A helical tyrosine, flanked by an aspartate and a glutamine, is the most distinctive residue of the site considered here. It belongs to an EF-hand domain-containing protein from Pentapetalae, and the binder is an antibody Fv, numbered sequentially along VH and VL. All structures are predictions, and every effect on binding is judged from them by computation, without measurement.

Target sequence: MFQRFDRDRNGSIDSSELGQALNSLGFCVSRVIVNLLISKFNKSGGRCSLQYDSFIECCLTVRGLTETFNAKAQGGKATFGCEEFLMNVLPFIIA

Starting design: VH: EVQLQQSGPELVKPGASVKVSCKASGYTSSRYLMYWVKQNHGESLEWIAYIISRSGITFYNQKFQGKATVTLDKSSSTAFMHLNSLTSEDSAVYYCARGKPTLEFWGQGTLVTVSA VL: QAVVTQESALTTSPGETVTLTCRSSTGAVTTLNYANWVQEKPDHLFSGLIGVTDERLPGVPARFSGSLTGDKAVLTITGAQTEDEAIYFCALFYMLGWVFGGGTKLTVL

Computed backbone of the complex, before any changes:
């Protein structure tokens, strides 16, 4: 039941609100990416929303990955060696 | 209800460092953010940083990047803020606060005075 | 870069309703700004009143309420009491961080 999953009212964020928040931070991501982010960061299981702390973690991760990409990007594309890619990305994936 | 107890006042010389502690007692949730806030002489408040209790991830106000380092020891329920390379502009009262995403519980404040 | 603006001072009388406002230089305040209202009483006694725009925190008297009105976050004190004389700060979540307003000194005569 949807209402039961919203018992913690501490700033729960649904997929629409996550999309809006990411856009306001300058990250224009597709709905597919937003849904994957919800699935990855949803620690409650089964819900389509994020609690505030998971929302912040999500936004910080997207920001860090995007900054890593933009530091090497030209024309919306970047080239990485394999080890270089792992060294730049793993800090944002490993807890 | 959570109570936040901060370490006592600090009087230090320019260039020194200080570490402020913030110990939580009472009811303890596993999911919260710990915030650090500076109150300037003119009574204005500035957010310094927060740390996410579950992940340990930190985020800093750009103004305090490199000045402040925040950590959390979950086993002792104690948060710490380290301020380095102190100048007279760092003289202030520093608060910890706790919530998600609320600023519900506040420590009593720690006066830091930087004097020659 | 956001500047959060509050009235510097307001005066009211016991029993009156007073409204404190909180506006952002970046645009309308929304629920994603997680507006918080914090009370500072003498001797640096801080306590949270309202979180997440309109949610009264535990133990806060019912006369305190929060809302979004006219692009601003608003704190309303319905039937102000003399012990409500304090400084009231709003804080807005912006760009993954928090920005405090300058605080409103409320005098209750």
């Amino acid at each position: 039941m949807f209402q039961r999953f919203d018992r913690d009212r501490n700033g729960s964020i649904d997929s629409s609100e996550l999309g809006q928040a990411l856009n306001s931070l300058g990250f224009c991501v597709s709905r597919v990416i937003v849904n994957l982010l919800i699935s990855k960061f949803n620690k409650s299981g089964g819900r389509c929303s994020l609690q505030y702390d998971s929302f912040i973690e999500c936004c910080l991760t997207v920001r860090g990955l995007t900054e890593t990409f933009n530091a090497k990007a030209q024309g919306g594309k970047a080239t990485f060696g394999c080890e270089e890619f792992l060294m730049n990305v793993l800090p944002f994936i490993i807890a | 209800e959570v109570q936040l107890q901060q370490s006592g006042p600090e009087l230090v010389k320019p260039g020194a460092s200080v570490k402020v502690s913030c110990k939580a007692s009472g009811y303890t949730s596993s999911r919260y953010l710990m915030y650090w806030v500076k109150q300037n002489h003119g009574e204005s408040l500035e957010w310094i940083a927060y740390i996410i209790s579950r992940s340990g991830i930190t985020f800093y106000n750009q103004k305090f990047q490199g000045k402040a380092t925040v950590t959390l020891d979950k086993s002792s329920s104690t948060a710490f803020m380290h301020l380095n390379s102190l100048t007279s502009e760092d003289s202030a009262v520093y608060y910890c606060a706790r919530g998600k995403p609320t600023l519900e519980f506040w420590g009593q404040g720690t006066l830091v005075t930087v004097s020659a | 870069q956001a500047v959060v603006t509050q009235e510097s001072a307001l005066t009211t009388s016991p029993g009156e309703t007073v409204t404190l406002t909180c506006r952002s230089s970046t645009g309308a305040v929304t629920t994603l700004n997680y507006a918080n209202w914090v009370q500072e009483k003498p001797d640096h006694l801080f306590s949270g009143l309202i979180g997440v725009t309109d949610e009264r925190l535990p133990g806060v008297p019912a006369r305190f309420s929060g809302s979004l009105t006219g692009d601003k976050a608003v704190l309303t004190i319905t039937g102000a009491q003399t012990e409500d004389e304090a400084i009231y700060f709003c804080a807005l979540f912006y760009m993954l961080g928090w920005v405090f307003g300058g605080g409103t000194k409320l005098t209750v005569l």

Each mutant is made from, and compared with, the best design so far, called the reference.

## Mutant 1: VH Y35H/VL L96Y

VH Tyr35, in CDR-H1, only grazes target Tyr52, while VL Leu96, in CDR-L3, rests against target Leu25, Cys59 and Leu60. The predicted verdict on VH Y35H/VL L96Y is an impaired binder. No reliable pose emerges, and this mutant alone cannot show which edit is responsible.

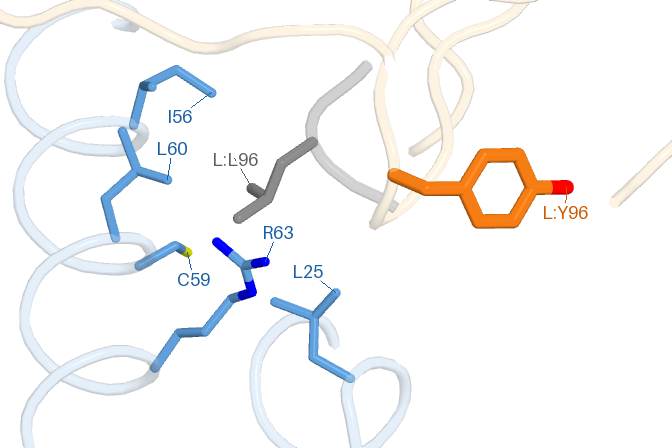
VL L96Y is overlaid on the reference pose, with the old side chain gray, the new one orange and target residues, including Leu25, Cys59 and Leu60, blue. In every panel, a dashed line is a polar contact in that particular model; the text follows the consensus of the predictions, so the two can differ.

## Mutant 2: VH K100R

VH Lys100, in CDR-H3, hydrogen-bonds to target Gln51 and lies against Tyr52. K100R is best thought of as a neutral edit for predicted binding, and it is not kept.

The arginine forms a salt bridge with target Asp53, and the pose shifts. VH Tyr50 and Ile57 reach target Leu60, and VH Pro101 reaches Ile56, but VH Arg31 and Ile52 lose their packing against target Gln51 and Ile56, respectively. These gains and losses plausibly cancel.

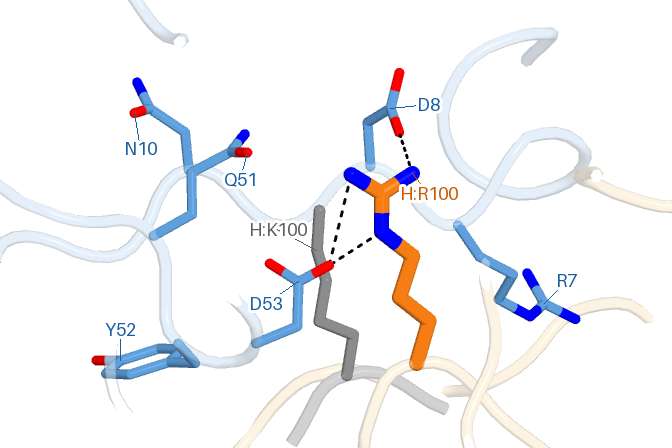
VH K100R is shown near target Gln51, Tyr52 and Asp53.

## Mutant 3: VL L96Y

This time L96Y stands alone, replacing the VL leucine that meets target Leu25, Cys59 and Leu60. After the edit, the predicted affinity is lower. The complex cannot be modelled with confidence, so the tyrosine is harmful even without VH Y35H. Its rigid ring and hydroxyl may fit poorly into this hydrophobic patch on the target's helices.

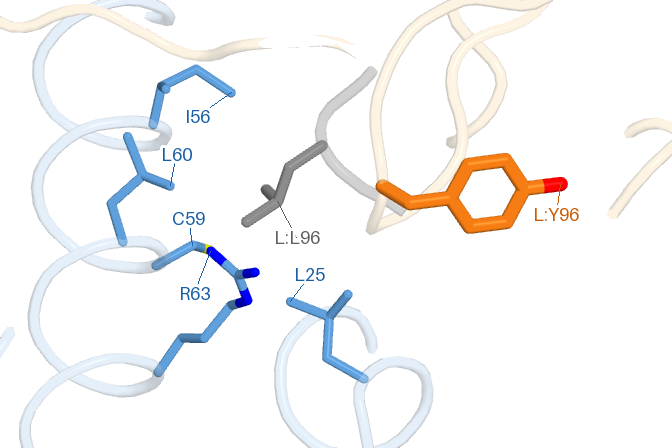
VL L96Y is overlaid on the reference pose beside target Leu25, Cys59, Leu60 and Arg63.

## Mutant 4: VH Y50F

VH Tyr50, in CDR-H2, contacts target Ile56, and Y50F removes only its hydroxyl. The edit is predicted to make a looser binder than the reference, with no dependable pose. The contacts do not explain this, since phenylalanine retains the ring and the hydroxyl has no identified partner on the target.

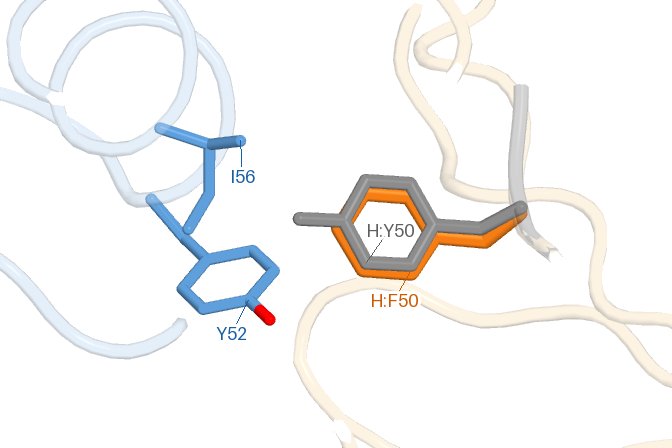
VH Y50F is overlaid on the reference pose beside target Tyr52 and Ile56.

## Mutant 5: VH R31I

VH Arg31, in CDR-H1, forms a salt bridge with target Asp53, hydrogen-bonds to Gln51 and Ser54, and lies along Gln51. With R31I in place, modelled binding is weaker than for the reference. The placement of the Fv becomes uncertain, probably because a short, nonpolar side chain can supply neither the charge nor the hydrogen bonds that this polar patch accepts.

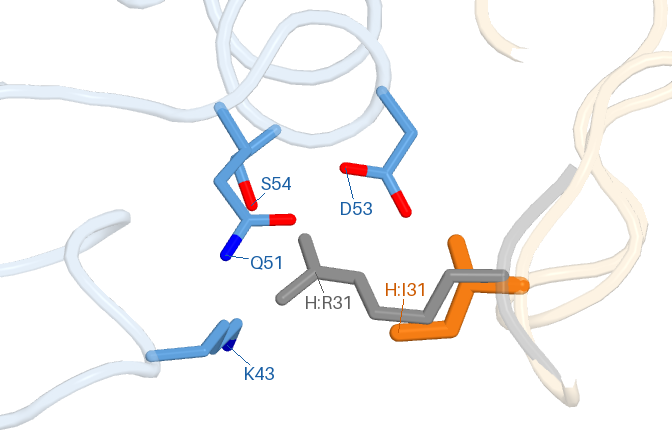
VH R31I is overlaid on the reference pose near target Gln51, Asp53 and Ser54.

## Mutant 6: VH I57Q/F59V

In CDR-H2, VH Ile57 touches target Glu57, and VH Phe59 covers target Leu60 and Arg63. On this target, I57Q/F59V is computed to be a large improvement, and it replaces the starting design as the reference.

Both new side chains settle against target Leu60, giving up the contacts with Glu57 and Arg63. Valine may fit the helix surface more easily than a bulky ring, and glutamine may suit the charged surroundings better than isoleucine. Neither edit is tested alone, so the credit belongs to the pair.

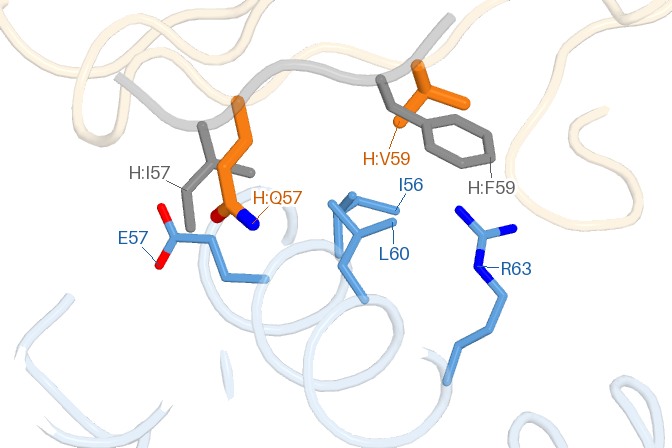
VH I57Q/F59V is shown with target Ile56, Glu57, Leu60 and Arg63.

## Mutant 7: VH I52V

In the new reference, VH Ile52 of CDR-H2 sits against target Ile56, and I52V shortens it by one carbon. The computed verdict is a severely impaired binder. No convincing pose is found, which suggests that this hydrophobic contact depends on the full reach of isoleucine.

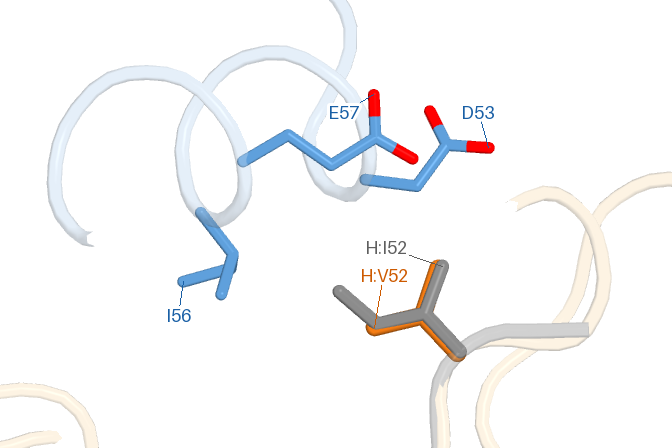
VH I52V is overlaid on the reference pose near target Asp53, Ile56 and Glu57.

## Mutant 8: VH K100L

VH Lys100 now touches only target Tyr52, and K100L exchanges it for an uncharged, branched side chain. The edit can be regarded as neutral for predicted binding, so the lysine stays. Leucine contacts both Tyr52 and Asp53 of the target, but may simply replace the packing that the lysine's carbon chain already provides.

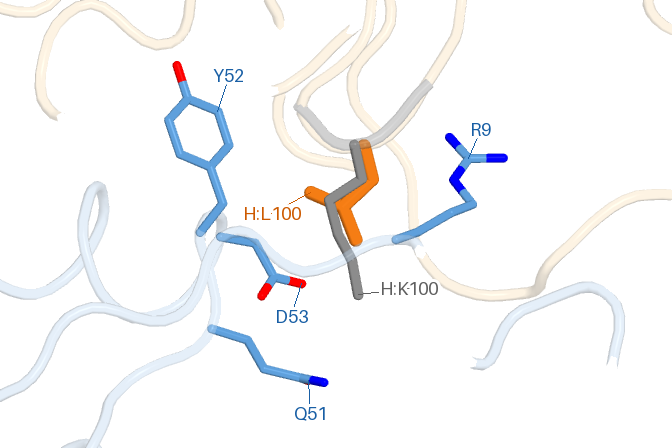
VH K100L is shown with target Arg9, Gln51, Tyr52 and Asp53.

## Mutant 9: VL Y34D/L96Y

VL Tyr34, in CDR-L1, hydrogen-bonds to the backbone of target Gly11 and nestles against Gly11, Ile13 and Tyr52. VL Leu96 still meets target Leu25, Cys59 and Leu60. After Y34D/L96Y, the expected affinity is far lower, and the model yields no trustworthy complex. Trading a ring for a charge beside target Ile13 could be costly, but L96Y is unfavorable alone in the starting design, so the share due to Y34D is unknown.

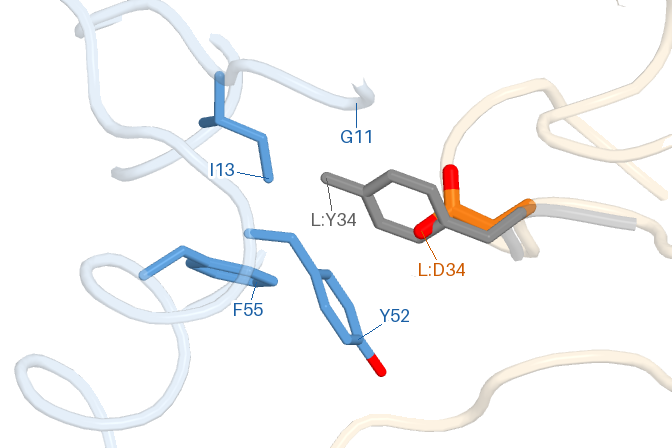
VL Y34D is overlaid on the reference pose among target Gly11, Ile13, Tyr52 and Phe55.

## Mutant 10: VH R54E

VH Arg54, in CDR-H2, forms a salt bridge with target Glu57, hydrogen-bonds to Ser54 and leans on Lys43. R54E is expected to make the binder looser than the reference. The glutamate keeps none of these contacts and merely brushes target Asp53. Reversing the charge probably turns attraction into repulsion at this acidic stretch of helix.

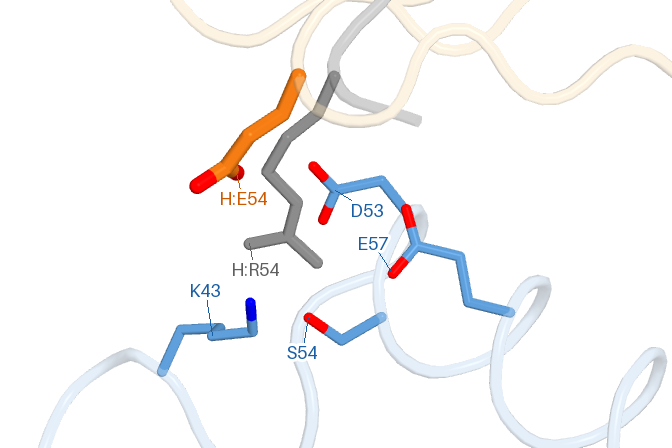
VH R54E is shown with target Lys43, Asp53, Ser54 and Glu57.

## Mutant 11: VL Y34F

Y34F keeps the ring of VL Tyr34, which contacts target Gly11, Ile13 and Tyr52, but removes the hydroxyl available to bond with the Gly11 backbone. With this edit in place, predicted binding is stronger, and the mutant becomes the reference.

The phenylalanine leaves Gly11 and lies among target Ile13, Tyr52 and Phe55. Elsewhere, VH Ile52 gains contact with target Glu57, VL Val52 with target Tyr52, and VL Leu96 with target Arg63, while VH Leu33 parts from target Tyr52. A wholly nonpolar ring seems to sit well enough in this hydrophobic cluster to outweigh the lost hydrogen bond.

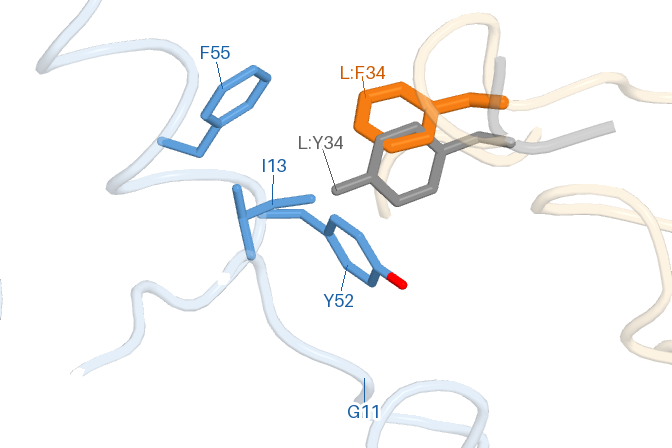
VL Y34F is shown among target Gly11, Ile13, Tyr52 and Phe55.

## Mutant 12: VL D54N

VL Asp54, in CDR-L2, has no persistent contact with the target, and D54N removes its charge. Against this target the edit is a predicted wash, and it is not carried forward. Asparagine likewise finds no lasting partner, so the position probably contributes little to the interface.

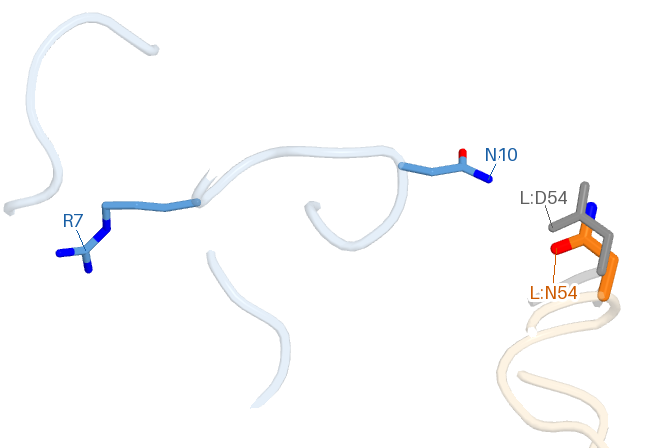
VL D54N is shown with target Arg7 and Asn10.

## Mutant 13: VH K100L

K100L is now made in the reference carrying VL Phe34, where VH Lys100 no longer holds any stable contact with the target. The predicted verdict is an improved binder, which becomes the reference.

Leucine again lies against target Tyr52 and Asp53, while VH Arg31 loses its hydrogen bond to target Ser54. The difference from mutant 8 probably lies in what is replaced: there leucine succeeds a lysine already touching Tyr52, whereas here it supplies packing that is missing. The value of an edit can thus depend on the rest of the design.

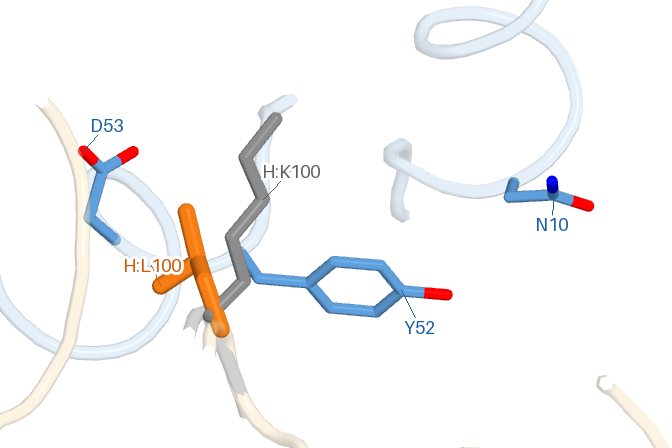
VH K100L is shown with target Asn10, Tyr52 and Asp53.

## Mutant 14: VL L96K

VL Leu96 now contacts target Leu25, Cys59, Leu60 and Arg63, and L96K puts a positive charge in its place. The edit amounts to a steep downgrade in predicted binding, with no well-defined pose. Lysine would probably have to bury its charge among nonpolar side chains, close to the like charge of Arg63. Together with L96Y, this suggests a preference for a compact aliphatic residue.

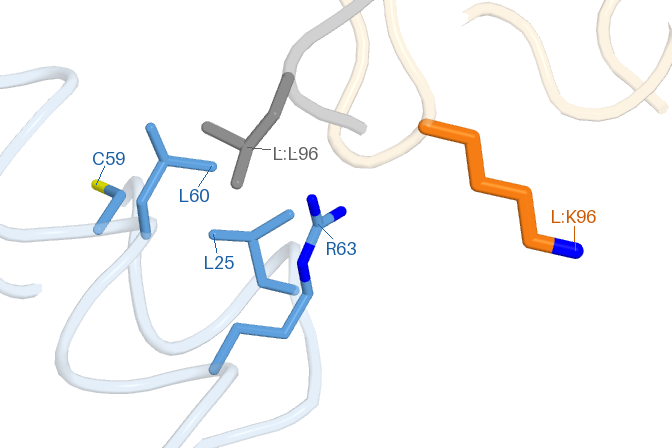
VL L96K is overlaid on the reference pose beside target Leu25, Cys59, Leu60 and Arg63.

## Mutant 15: VH P101I

VH Pro101, in CDR-H3, rests on target Tyr52. After P101I, the computed affinity is lower, and the proline is retained. Isoleucine touches the same tyrosine, so the contacts alone do not account for the loss. Proline may help by restraining the backbone of the loop.

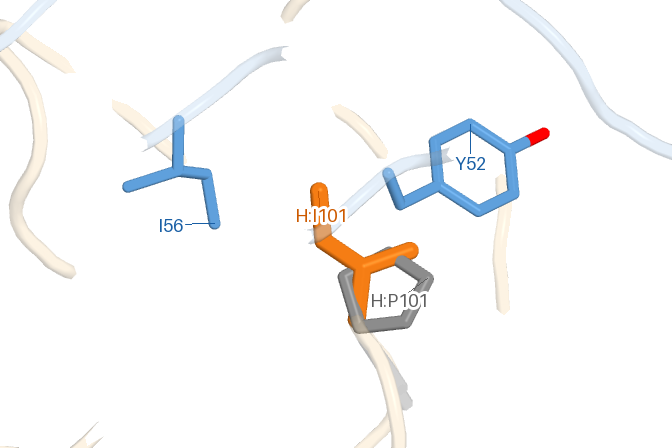
VH P101I is shown with target Tyr52 and Ile56.

## The resulting design and the target's preferences

The best design overall is mutant 13, which carries VH I57Q/F59V/K100L and VL Y34F. It is predicted to bind far better than the starting design, although its interface is modelled with only moderate confidence.

Final design: VH: EVQLQQSGPELVKPGASVKVSCKASGYTSSRYLMYWVKQNHGESLEWIAYIISRSGQTVYNQKFQGKATVTLDKSSSTAFMHLNSLTSEDSAVYYCARGLPTLEFWGQGTLVTVSA VL: QAVVTQESALTTSPGETVTLTCRSSTGAVTTLNFANWVQEKPDHLFSGLIGVTDERLPGVPARFSGSLTGDKAVLTITGAQTEDEAIYFCALFYMLGWVFGGGTKLTVL

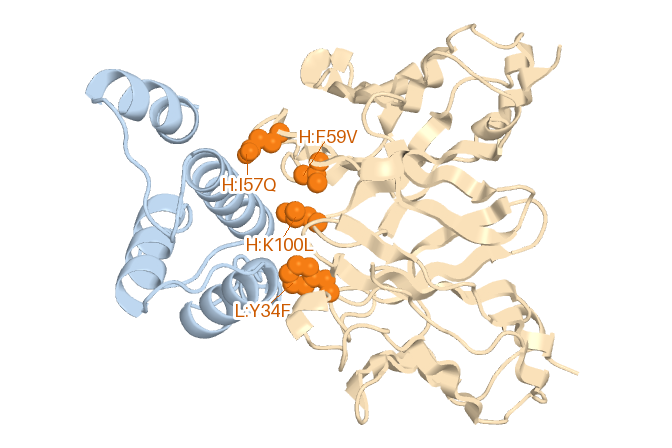
The whole final complex is shown with the target pale blue, the binder pale orange and the side chains that differ from the start as orange spheres.

Around target Tyr52, the predictions favor nonpolar packing: phenylalanine at VL 34, which also reaches target Ile13 and Phe55, proline at VH 101 and, once that phenylalanine is present, leucine at VH 100. At target Ile56 they favor keeping VH Tyr50 and Ile52 intact. Near target Leu60 they favor leucine at VL 96, which extends to target Leu25 and Cys59, along with the VH Gln57 and Val59 pair, of which only the valine keeps a steady contact in the final model. The polar stretch of target Gln51, Asp53, Ser54 and Glu57 is best served by arginines at VH 31 and 54. VH Ser55 and VL Leu32, Val52, Phe93 and Met95 also meet the target, but remain untested.

The predictions disfavor tyrosine or lysine at VL 96, a nonpolar residue at VH 31, an acid at VH 54, isoleucine at VH 101, and even slight trimming of the two VH side chains that hold target Ile56.